# Mutating a minibinder against a LON substrate-binding domain protein

The target was the LON peptidase substrate-binding domain-containing protein from Rhodococcus sp. D2-41, possibly represented here by a single domain.

Target sequence: MSFPLPVPADPLPMFPLERTALPDEGLTLNVFEPRFHALVQDCLDAWSERPRFGVVLIERGSEVGGGEVRTDIGTIVEICSTRKHSCGRLTLDAVVCERIRVRSWLDDDPYPRALVEGWPDQPTGGVSPEDLMTLEFKLRLLDDRMDELAFKRSTSAPIMPTTVDLWGEPGAKLLQLARELPMGDSDRQRVLSAPGAAERVRVLCEILDSGIEQLEFWLSVP

Starting minibinder sequence: MSETEKAFKVLKDIYESAEDPLDVDFEKAVEYYRENGLFEELGVDEKILRNSYLWYLVQLPPRQ

Predicted starting complex, target first:
Amino acid sequence: MSFPLPVPADPLPMFPLERTALPDEGLTLNVFEPRFHALVQDCLDAWSERPRFGVVLIERGSEVGGGEVRTDIGTIVEICSTRKHSCGRLTLDAVVCERIRVRSWLDDDPYPRALVEGWPDQPTGGVSPEDLMTLEFKLRLLDDRMDELAFKRSTSAPIMPTTVDLWGEPGAKLLQLARELPMGDSDRQRVLSAPGAAERVRVLCEILDSGIEQLEFWLSVP
Amino acid sequence: MSETEKAFKVLKDIYESAEDPLDVDFEKAVEYYRENGLFEELGVDEKILRNSYLWYLVQLPPRQ
Repeated sequence: MSFPLPVPADPLPMFPLERTALPDEGLTLNVFEPRFHALVQDCLDAWSERPRFGVVLIERGSEVGGGEVRTDIGTIVEICSTRKHSCGRLTLDAVVCERIRVRSWLDDDPYPRALVEGWPDQPTGGVSPEDLMTLEFKLRLLDDRMDELAFKRSTSAPIMPTTVDLWGEPGAKLLQLARELPMGDSDRQRVLSAPGAAERVRVLCEILDSGIEQLEFWLSVP
Repeated sequence: MSETEKAFKVLKDIYESAEDPLDVDFEKAVEYYRENGLFEELGVDEKILRNSYLWYLVQLPPRQ
């Protein structure tokens, strides 16, 4: 049995981002604001073996300057390394860990901070064989429509997955699928926010349906 | 900003600058960007842009 690492002490330092960070992704951040330098230093001081902070998607606004509107489902990230540059910029590499839910935000001091809780997948049952077949059918249909449009536009179609191995932990495998598709951050957030595997497969199918519909529109144009 | 995010921003700029997104000639837009050094200026890899092009069309761009 693998246990997630404990959520760091309350309040948790938070770094709102213009992208959705999915579990098991690598994350590289370029940090130039003094408040986020302080965040990194505080994380390294407080938890030297496994320095951690939370990330959430910015729905409106920017990573720079504050005042952004933020989502409330995010992830813990663990700092793997840092590099300081002579210009004052800091680059950090991190790995994205488990999901969190923001319970409440505190005033910045000097960086965003929040009271969070772990948000593990709900044990609501697995992905049915019918749902898996539907998902794979939609992946193949999207891929076929991509190939058609690529031919029409005299270009190459991107390579995408058309089968999904859900053996073991289907919720995690569906998050892996989301990492392998070049979907936008709003869609990635919908997948991340799904409470468990059954809901996540349905969200993915909705995203694929929207993509297929868009491709069929482009194919209908002379 | 990641390479893919930069590519999507370029694609959005290309498609929104056109009066009709259906009239966009992607190859001519890429040639314009290449000839004017815009890939280097914006820090966008042309190969990443090409790999992102159809994915951009799949994602719900504004219909005007």

All structures and binding outcomes below were predicted in silico from a model's assessment of the interface, and none was measured.

## 1. L54K

The starting design served as the first reference, the design against which a candidate was compared. In its helix 4, L54 lay against target residues M146, L149, A150, T155 and P158, and L54K put a positive charge in this mostly nonpolar patch.

The mutation was predicted to be tolerated, and the reference stayed. The candidate could not be placed confidently on the target, however, so the result did not show how, or whether, lysine fitted there.

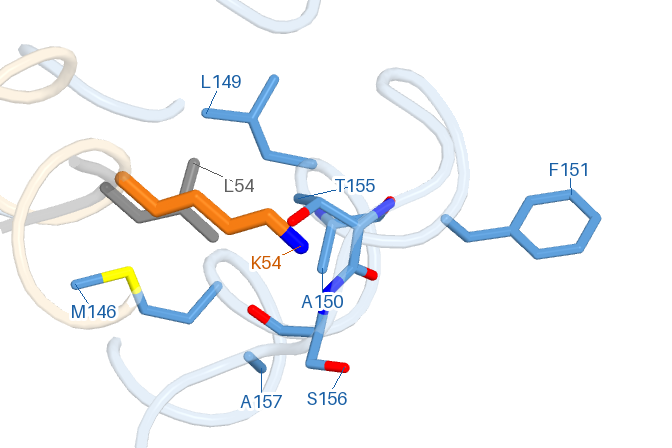
L54K laid onto the reference pose near target M146, L149, A150 and T155, with the old side chain gray, the new one orange and target residues blue. Dashes in these pictures mark polar contacts in a single prediction; the text counts only contacts that most of the models share.

## 2. V58I

One turn along the same helix, V58 touched target M146, G211 and L215. V58I lengthened this branched side chain by one carbon.

The candidate ranked about level with the reference and was not kept. I58 retained valine's partners and reached target Q214, while binder F8 met target P182. The site apparently had room for another carbon but offered little reward for it.

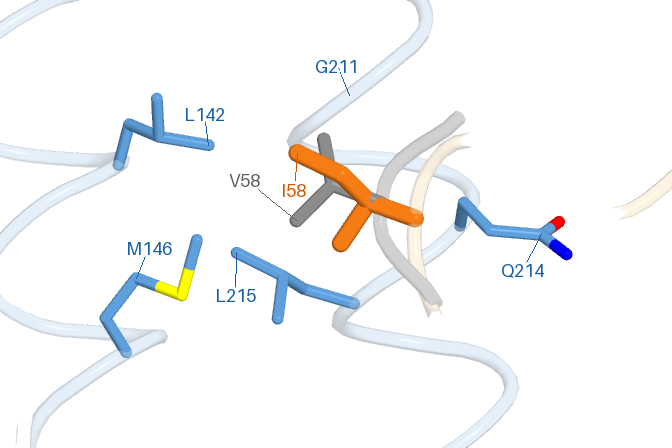
V58I among target L142, M146, G211, Q214 and L215.

## 3. L22F

In a binder loop, L22 rested on target F217, W218 and V221. L22F exchanged its aliphatic side chain for an aromatic ring.

The change was predicted to be neutral, so leucine remained. Aromatic rings can pack well together, but with no reliable pose for this candidate there was no evidence that they did so here.

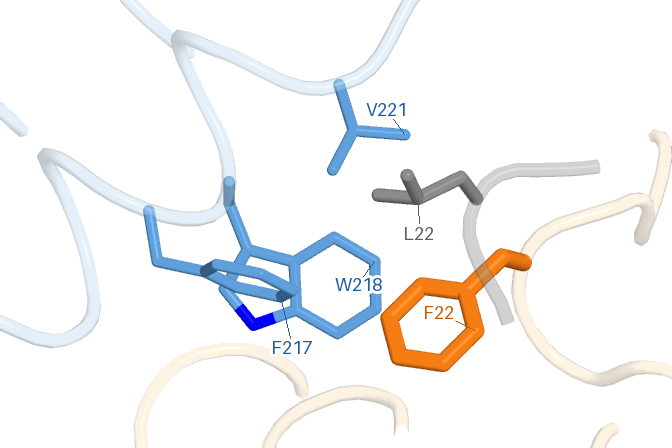
L22F beside target F217, W218 and V221.

## 4. Q59F

Q59, in binder helix 4, only grazed target P182, M183, G184 and Q214. Q59F replaced its polar amide with a large hydrophobic ring.

Predicted binding was far stronger, and the candidate became the reference. F59 settled against target M183 and I207. Elsewhere, binder F8 gained contact with target P182 and binder L60 with target G184, while binder R63 left target F217. The ring probably covered a nonpolar surface that glutamine had used poorly, shielding it from water.

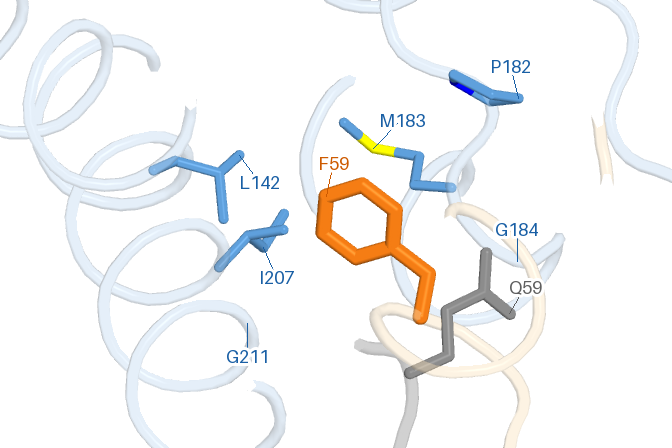
Q59F with target L142, P182, M183, G184, I207 and G211.

## 5. P61D

Just beyond helix 4, binder P61 leaned on target Q214. P61D traded the rigid proline ring for a short acidic side chain.

The ranking hardly moved, and the mutation was dropped. D61 still touched Q214, binder F59 added target G211, and binder R63 returned to target F217. Additional contacts in a model thus did not necessarily mean a better design.

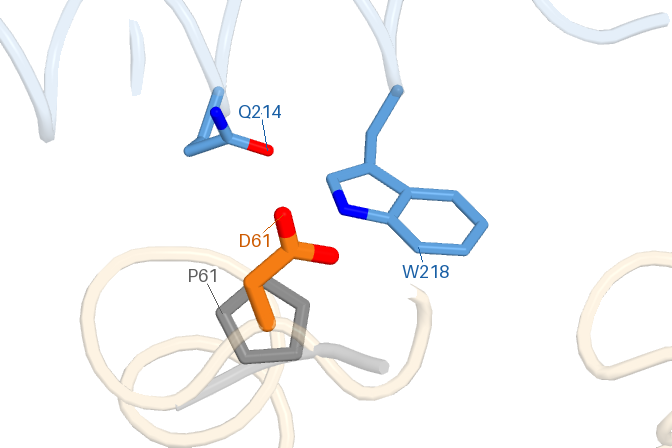
P61D near target Q214 and W218.

## 6. V58Y

V58Y introduced a bulky phenol where the binder's valine sat among target M146, G211 and L215.

This was computed to be highly unfavorable and was discarded. No dependable pose emerged, so the cause could only be inferred. Since isoleucine had been tolerated, the space probably allowed a small extension but not a whole aromatic ring with a hydroxyl group.

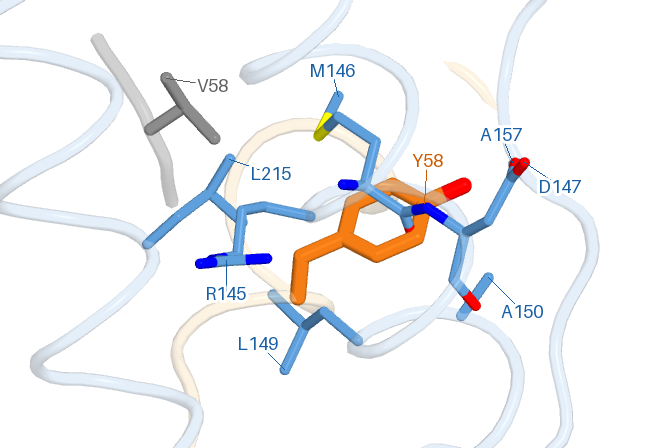
V58Y superimposed on the reference pose, with target residues including M146, L149, A150 and L215.

## 7. F59N

The ring of binder F59 contacted target M183 and I207. F59N substituted a small amide able to donate and accept hydrogen bonds.

The candidate ranked far worse, and phenylalanine stayed. N59 hydrogen-bonded to the target backbone at P182 and G184 and still touched M183, but no longer reached I207. Binder L60 shifted from target G184 to W218, and binder P61 lost target Q214. The new hydrogen bonds, which would largely replace bonds to water, probably could not compensate for the lost hydrophobic burial.

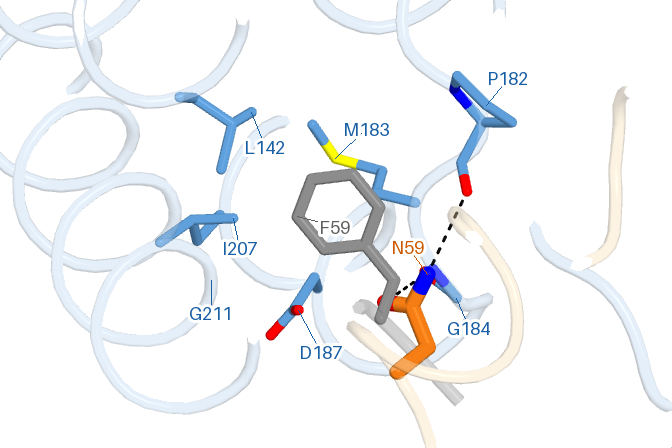
F59N with target residues including P182, M183, G184 and I207.

## 8. E5M

In the reference, E5 of binder helix 1 lay against target R19 and formed a salt bridge with it. E5M replaced the acid with a flexible, uncharged side chain.

The mutation was predicted to be severely damaging and was not adopted. Methionine cannot form a salt bridge, but the candidate's placement was too uncertain to tie the outcome to that loss.

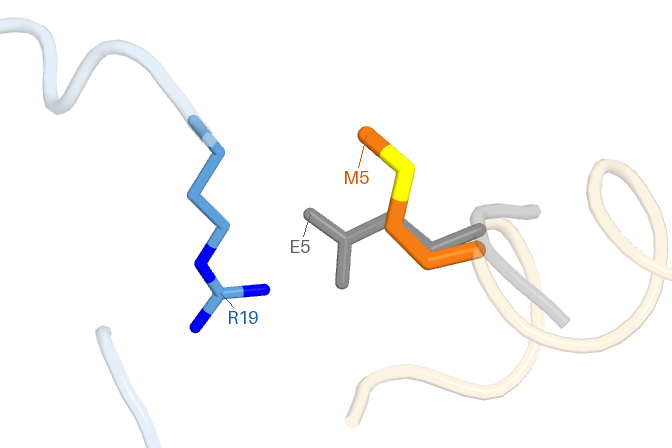
E5M overlaid on the reference pose beside target R19.

## 9. P61M

P61M put a long, mostly nonpolar side chain at the binder loop position where proline touched target Q214.

This candidate ranked better and became the reference, now carrying Q59F/P61M. M61 lay against target W218, and binder L57 gained a backbone hydrogen bond to target Q214. Binder F59 exchanged target M183 for L142 and G211, while binder L60 lost target G184. Aspartate had also removed the proline, without benefit, so the gain plausibly came from methionine reaching the broad face of the tryptophan and from the adjustments around it.

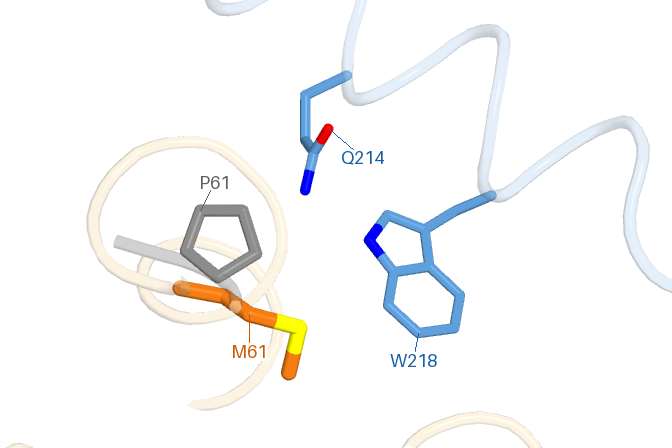
P61M next to target Q214 and W218.

## 10. F59R

Binder F59 now nestled against target L142, I207 and G211. F59R kept a large side chain there but made it flexible and positively charged.

Predicted binding was much weaker, leaving the reference unchanged. R59 found no lasting partner. Binder L22 also lost target V221, binder L54 lost target P158, and the backbone hydrogen bond from binder L57 to target Q214 disappeared. Taken with glutamine and asparagine, arginine suggested that this site needed hydrophobic character and that size alone was insufficient.

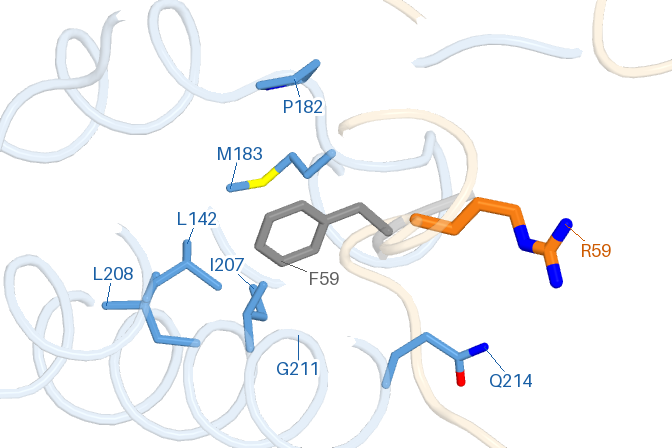
F59R with target residues including L142, M183, I207 and G211.

## 11. E5L

E5L placed a branched hydrocarbon side chain where the binder's glutamate formed its salt bridge with target R19.

The substitution was predicted to be neutral and was not carried forward. L5 merely brushed R19. Because the bridge vanished at no evident cost, its loss alone was an unlikely explanation for the methionine result.

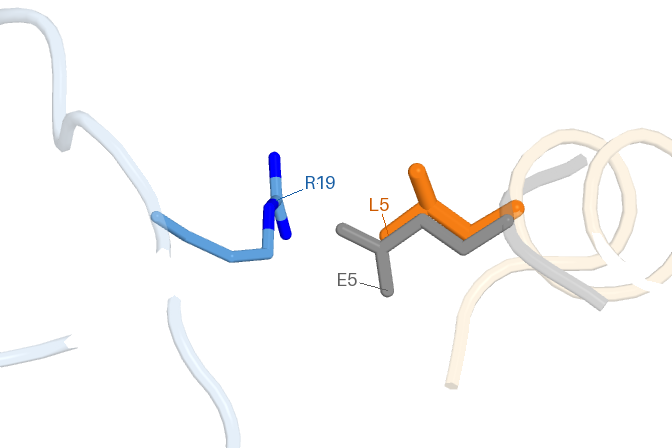
E5L beside target R19.

## 12. W55R

W55, in binder helix 4, spread across target M146, P158, M160, L181 and P182. W55R replaced its indole ring with a slender chain ending in a charged group.

The change was computed to be unfavorable, so tryptophan was retained. R55 held on to only P158 and P182, and binder F59 moved from target I207 and G211 toward P182 and M183. Arginine probably could not cover this wide nonpolar patch, and tryptophan may also have helped position F59 one helical turn away.

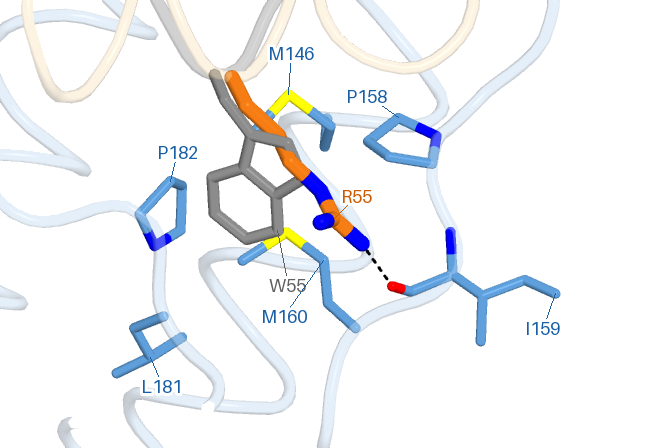
W55R among target M146, P158, I159, M160, L181 and P182.

## 13. E5A

E5A cut the binder glutamate that paired with target R19 down to a methyl side chain.

Predicted binding was essentially unchanged, and the reference stood. A5 made no persistent contact with the target. As with leucine, this suggested that the salt bridge contributed little, as is common for charge pairs that water can readily solvate.

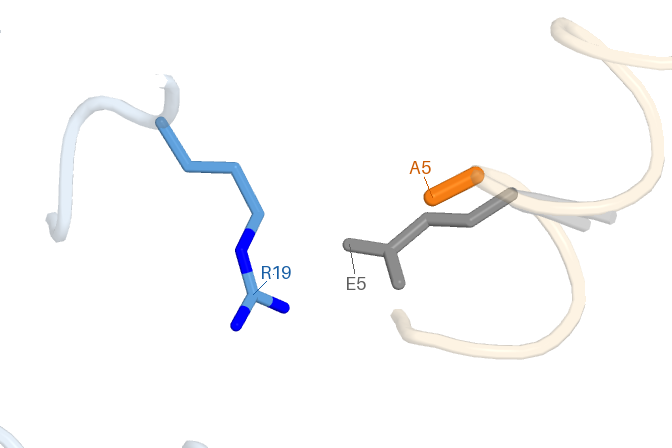
E5A near target R19.

## 14. L54A

Binder L54 still spanned target M146, L149, A150, T155 and P158. L54A shortened it while keeping it nonpolar and well suited to a helix.

The mutation was predicted to be deleterious and was set aside. A54 reached only M146 and L149. Binder N51 gained a hydrogen bond to target S156, binder Y53 leaned on target R153, and binder F59 traded target I207 for P182. These adjustments apparently did not make up for the reduced coverage. Lysine's earlier tolerance hinted that reach mattered here, though its pose had been uncertain.

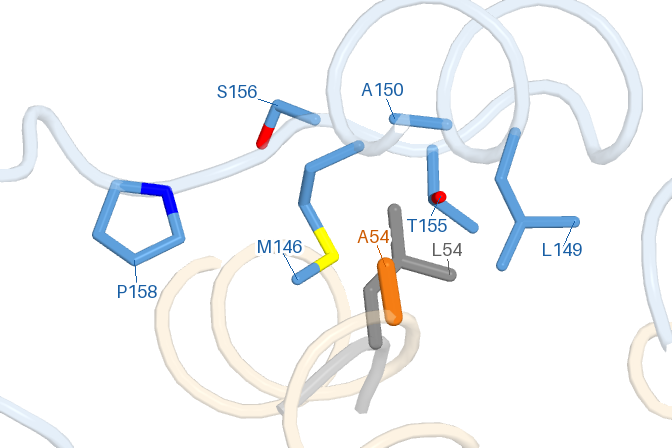
L54A with target M146, L149, A150, T155, S156 and P158.

## 15. L60H

At the end of binder helix 4, L60 touched target M183. L60H introduced an imidazole ring with hydrogen-bonding nitrogens.

This was predicted to be advantageous, and Q59F/L60H/P61M became the reference. H60 hydrogen-bonded to the backbone of target P182. Binder M61 gained a backbone hydrogen bond to target Q214, while binder F59 regained target M183 and released L142 and G211. Asparagine at binder position 59 had also bonded to P182, but at the expense of the phenylalanine. Histidine probably helped because it added a polar contact while leaving that hydrophobic anchor available.

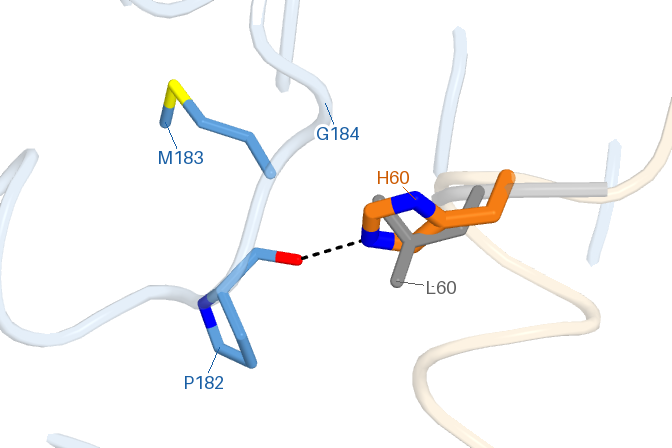
L60H alongside target P182, M183 and G184.

## 16. L54F

L54F put a larger, flatter hydrophobic group where the binder's leucine met target M146, L149, A150, T155 and P158.

The candidate ranked worse, and leucine stayed. F54 picked up target A157 and kept the other partners except M146. Binder Y53 lost target T155, while binder R63 gained target Q214. The rigid ring seemed to sit away from M146 and disturb its neighbor. With alanine also unfavorable and flexible lysine tolerated, size and shape appeared to matter more here than hydrophobicity alone.

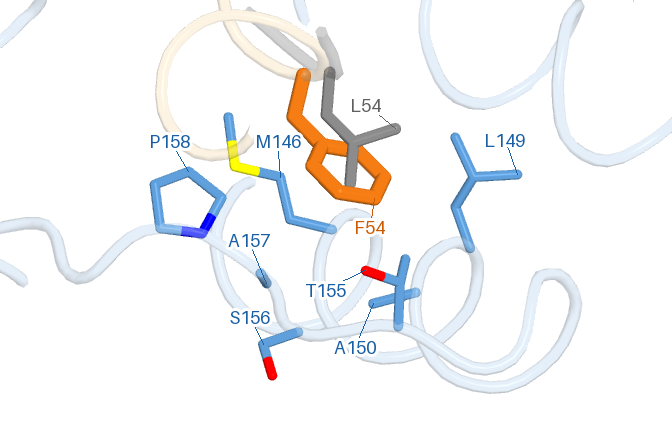
L54F with target residues including M146, L149, T155, A157 and P158.

## 17. K28E

K28, in binder helix 2, had no sustained contact with the target. K28E reversed its charge.

The reversal was predicted to be tolerated but brought no gain and was not kept. E28 likewise found no target partner, consistent with a position outside the interface.

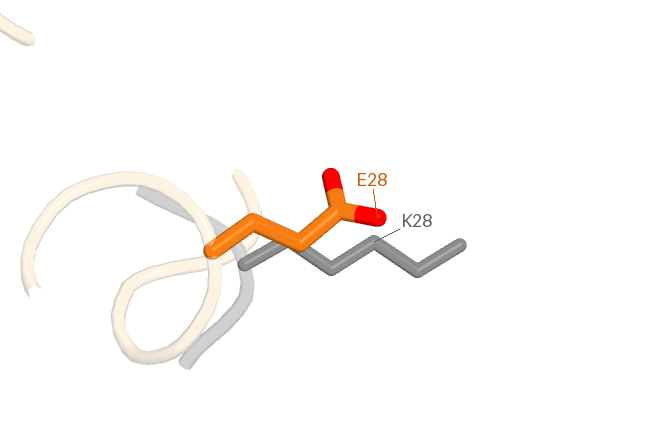
K28E, with no target residue close enough to be drawn.

## 18. E5D

Binder E5 rested against target R19 and paired with its charge. E5D preserved the acid on a side chain one carbon shorter.

The candidate ranked about the same, so glutamate remained. D5 kept the salt bridge without the accompanying packing. Aspartate, alanine and leucine had all been tolerated, suggesting that neither charge nor length was critical. The contacts left the large methionine penalty unexplained.

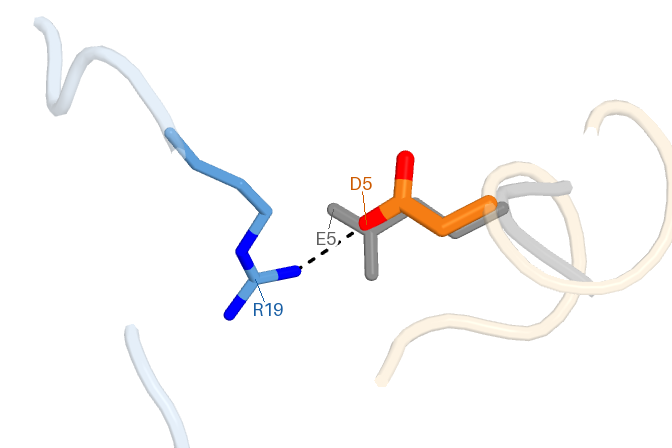
E5D beside target R19.

## The resulting design

The best design was candidate 15, carrying Q59F/L60H/P61M. It ranked far better than the starting minibinder, and its interface was predicted with confidence.

Final sequence: MSETEKAFKVLKDIYESAEDPLDVDFEKAVEYYRENGLFEELGVDEKILRNSYLWYLVFHMPRQ

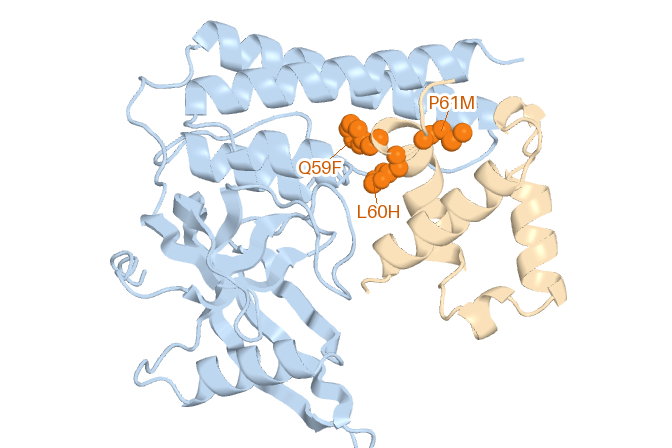
The whole final complex, with the target pale blue, the binder pale orange and the side chains changed by Q59F/L60H/P61M as orange spheres.

## What the predictions favored

The predictions favored a hydrophobic face on binder helix 4, with each side chain fitted to its own patch. Leucine suited position 54, against target M146, L149, A150 and P158. A broad tryptophan at 55 covered target M146, P158, M160, L181 and P182, and a compact valine or isoleucine at 58 fitted beside target G211 and L215. Phenylalanine at 59, against target M183 and I207, brought the largest gain.

Beside this core, the predictions preferred histidine at binder position 60, bonded to the target backbone at P182, and methionine at 61, lying on target W218. The final model also placed binder L22 on target F217 and W218, and showed polar links from binder Y53 to target R153 and from binder R63 to target S210 and E213, though their individual importance was not established. Changes at binder positions 5, 22 and 28 offered no predicted gain.

The substitutions to avoid were polar or charged residues at binder position 59, arginine at 55, a ring as large as tyrosine at 58, alanine or phenylalanine at 54 and, for unclear reasons, methionine at 5. Overall, the predictions favored covering the target's nonpolar patches with side chains of matching size, and adding hydrogen bonds where they did not sacrifice that packing.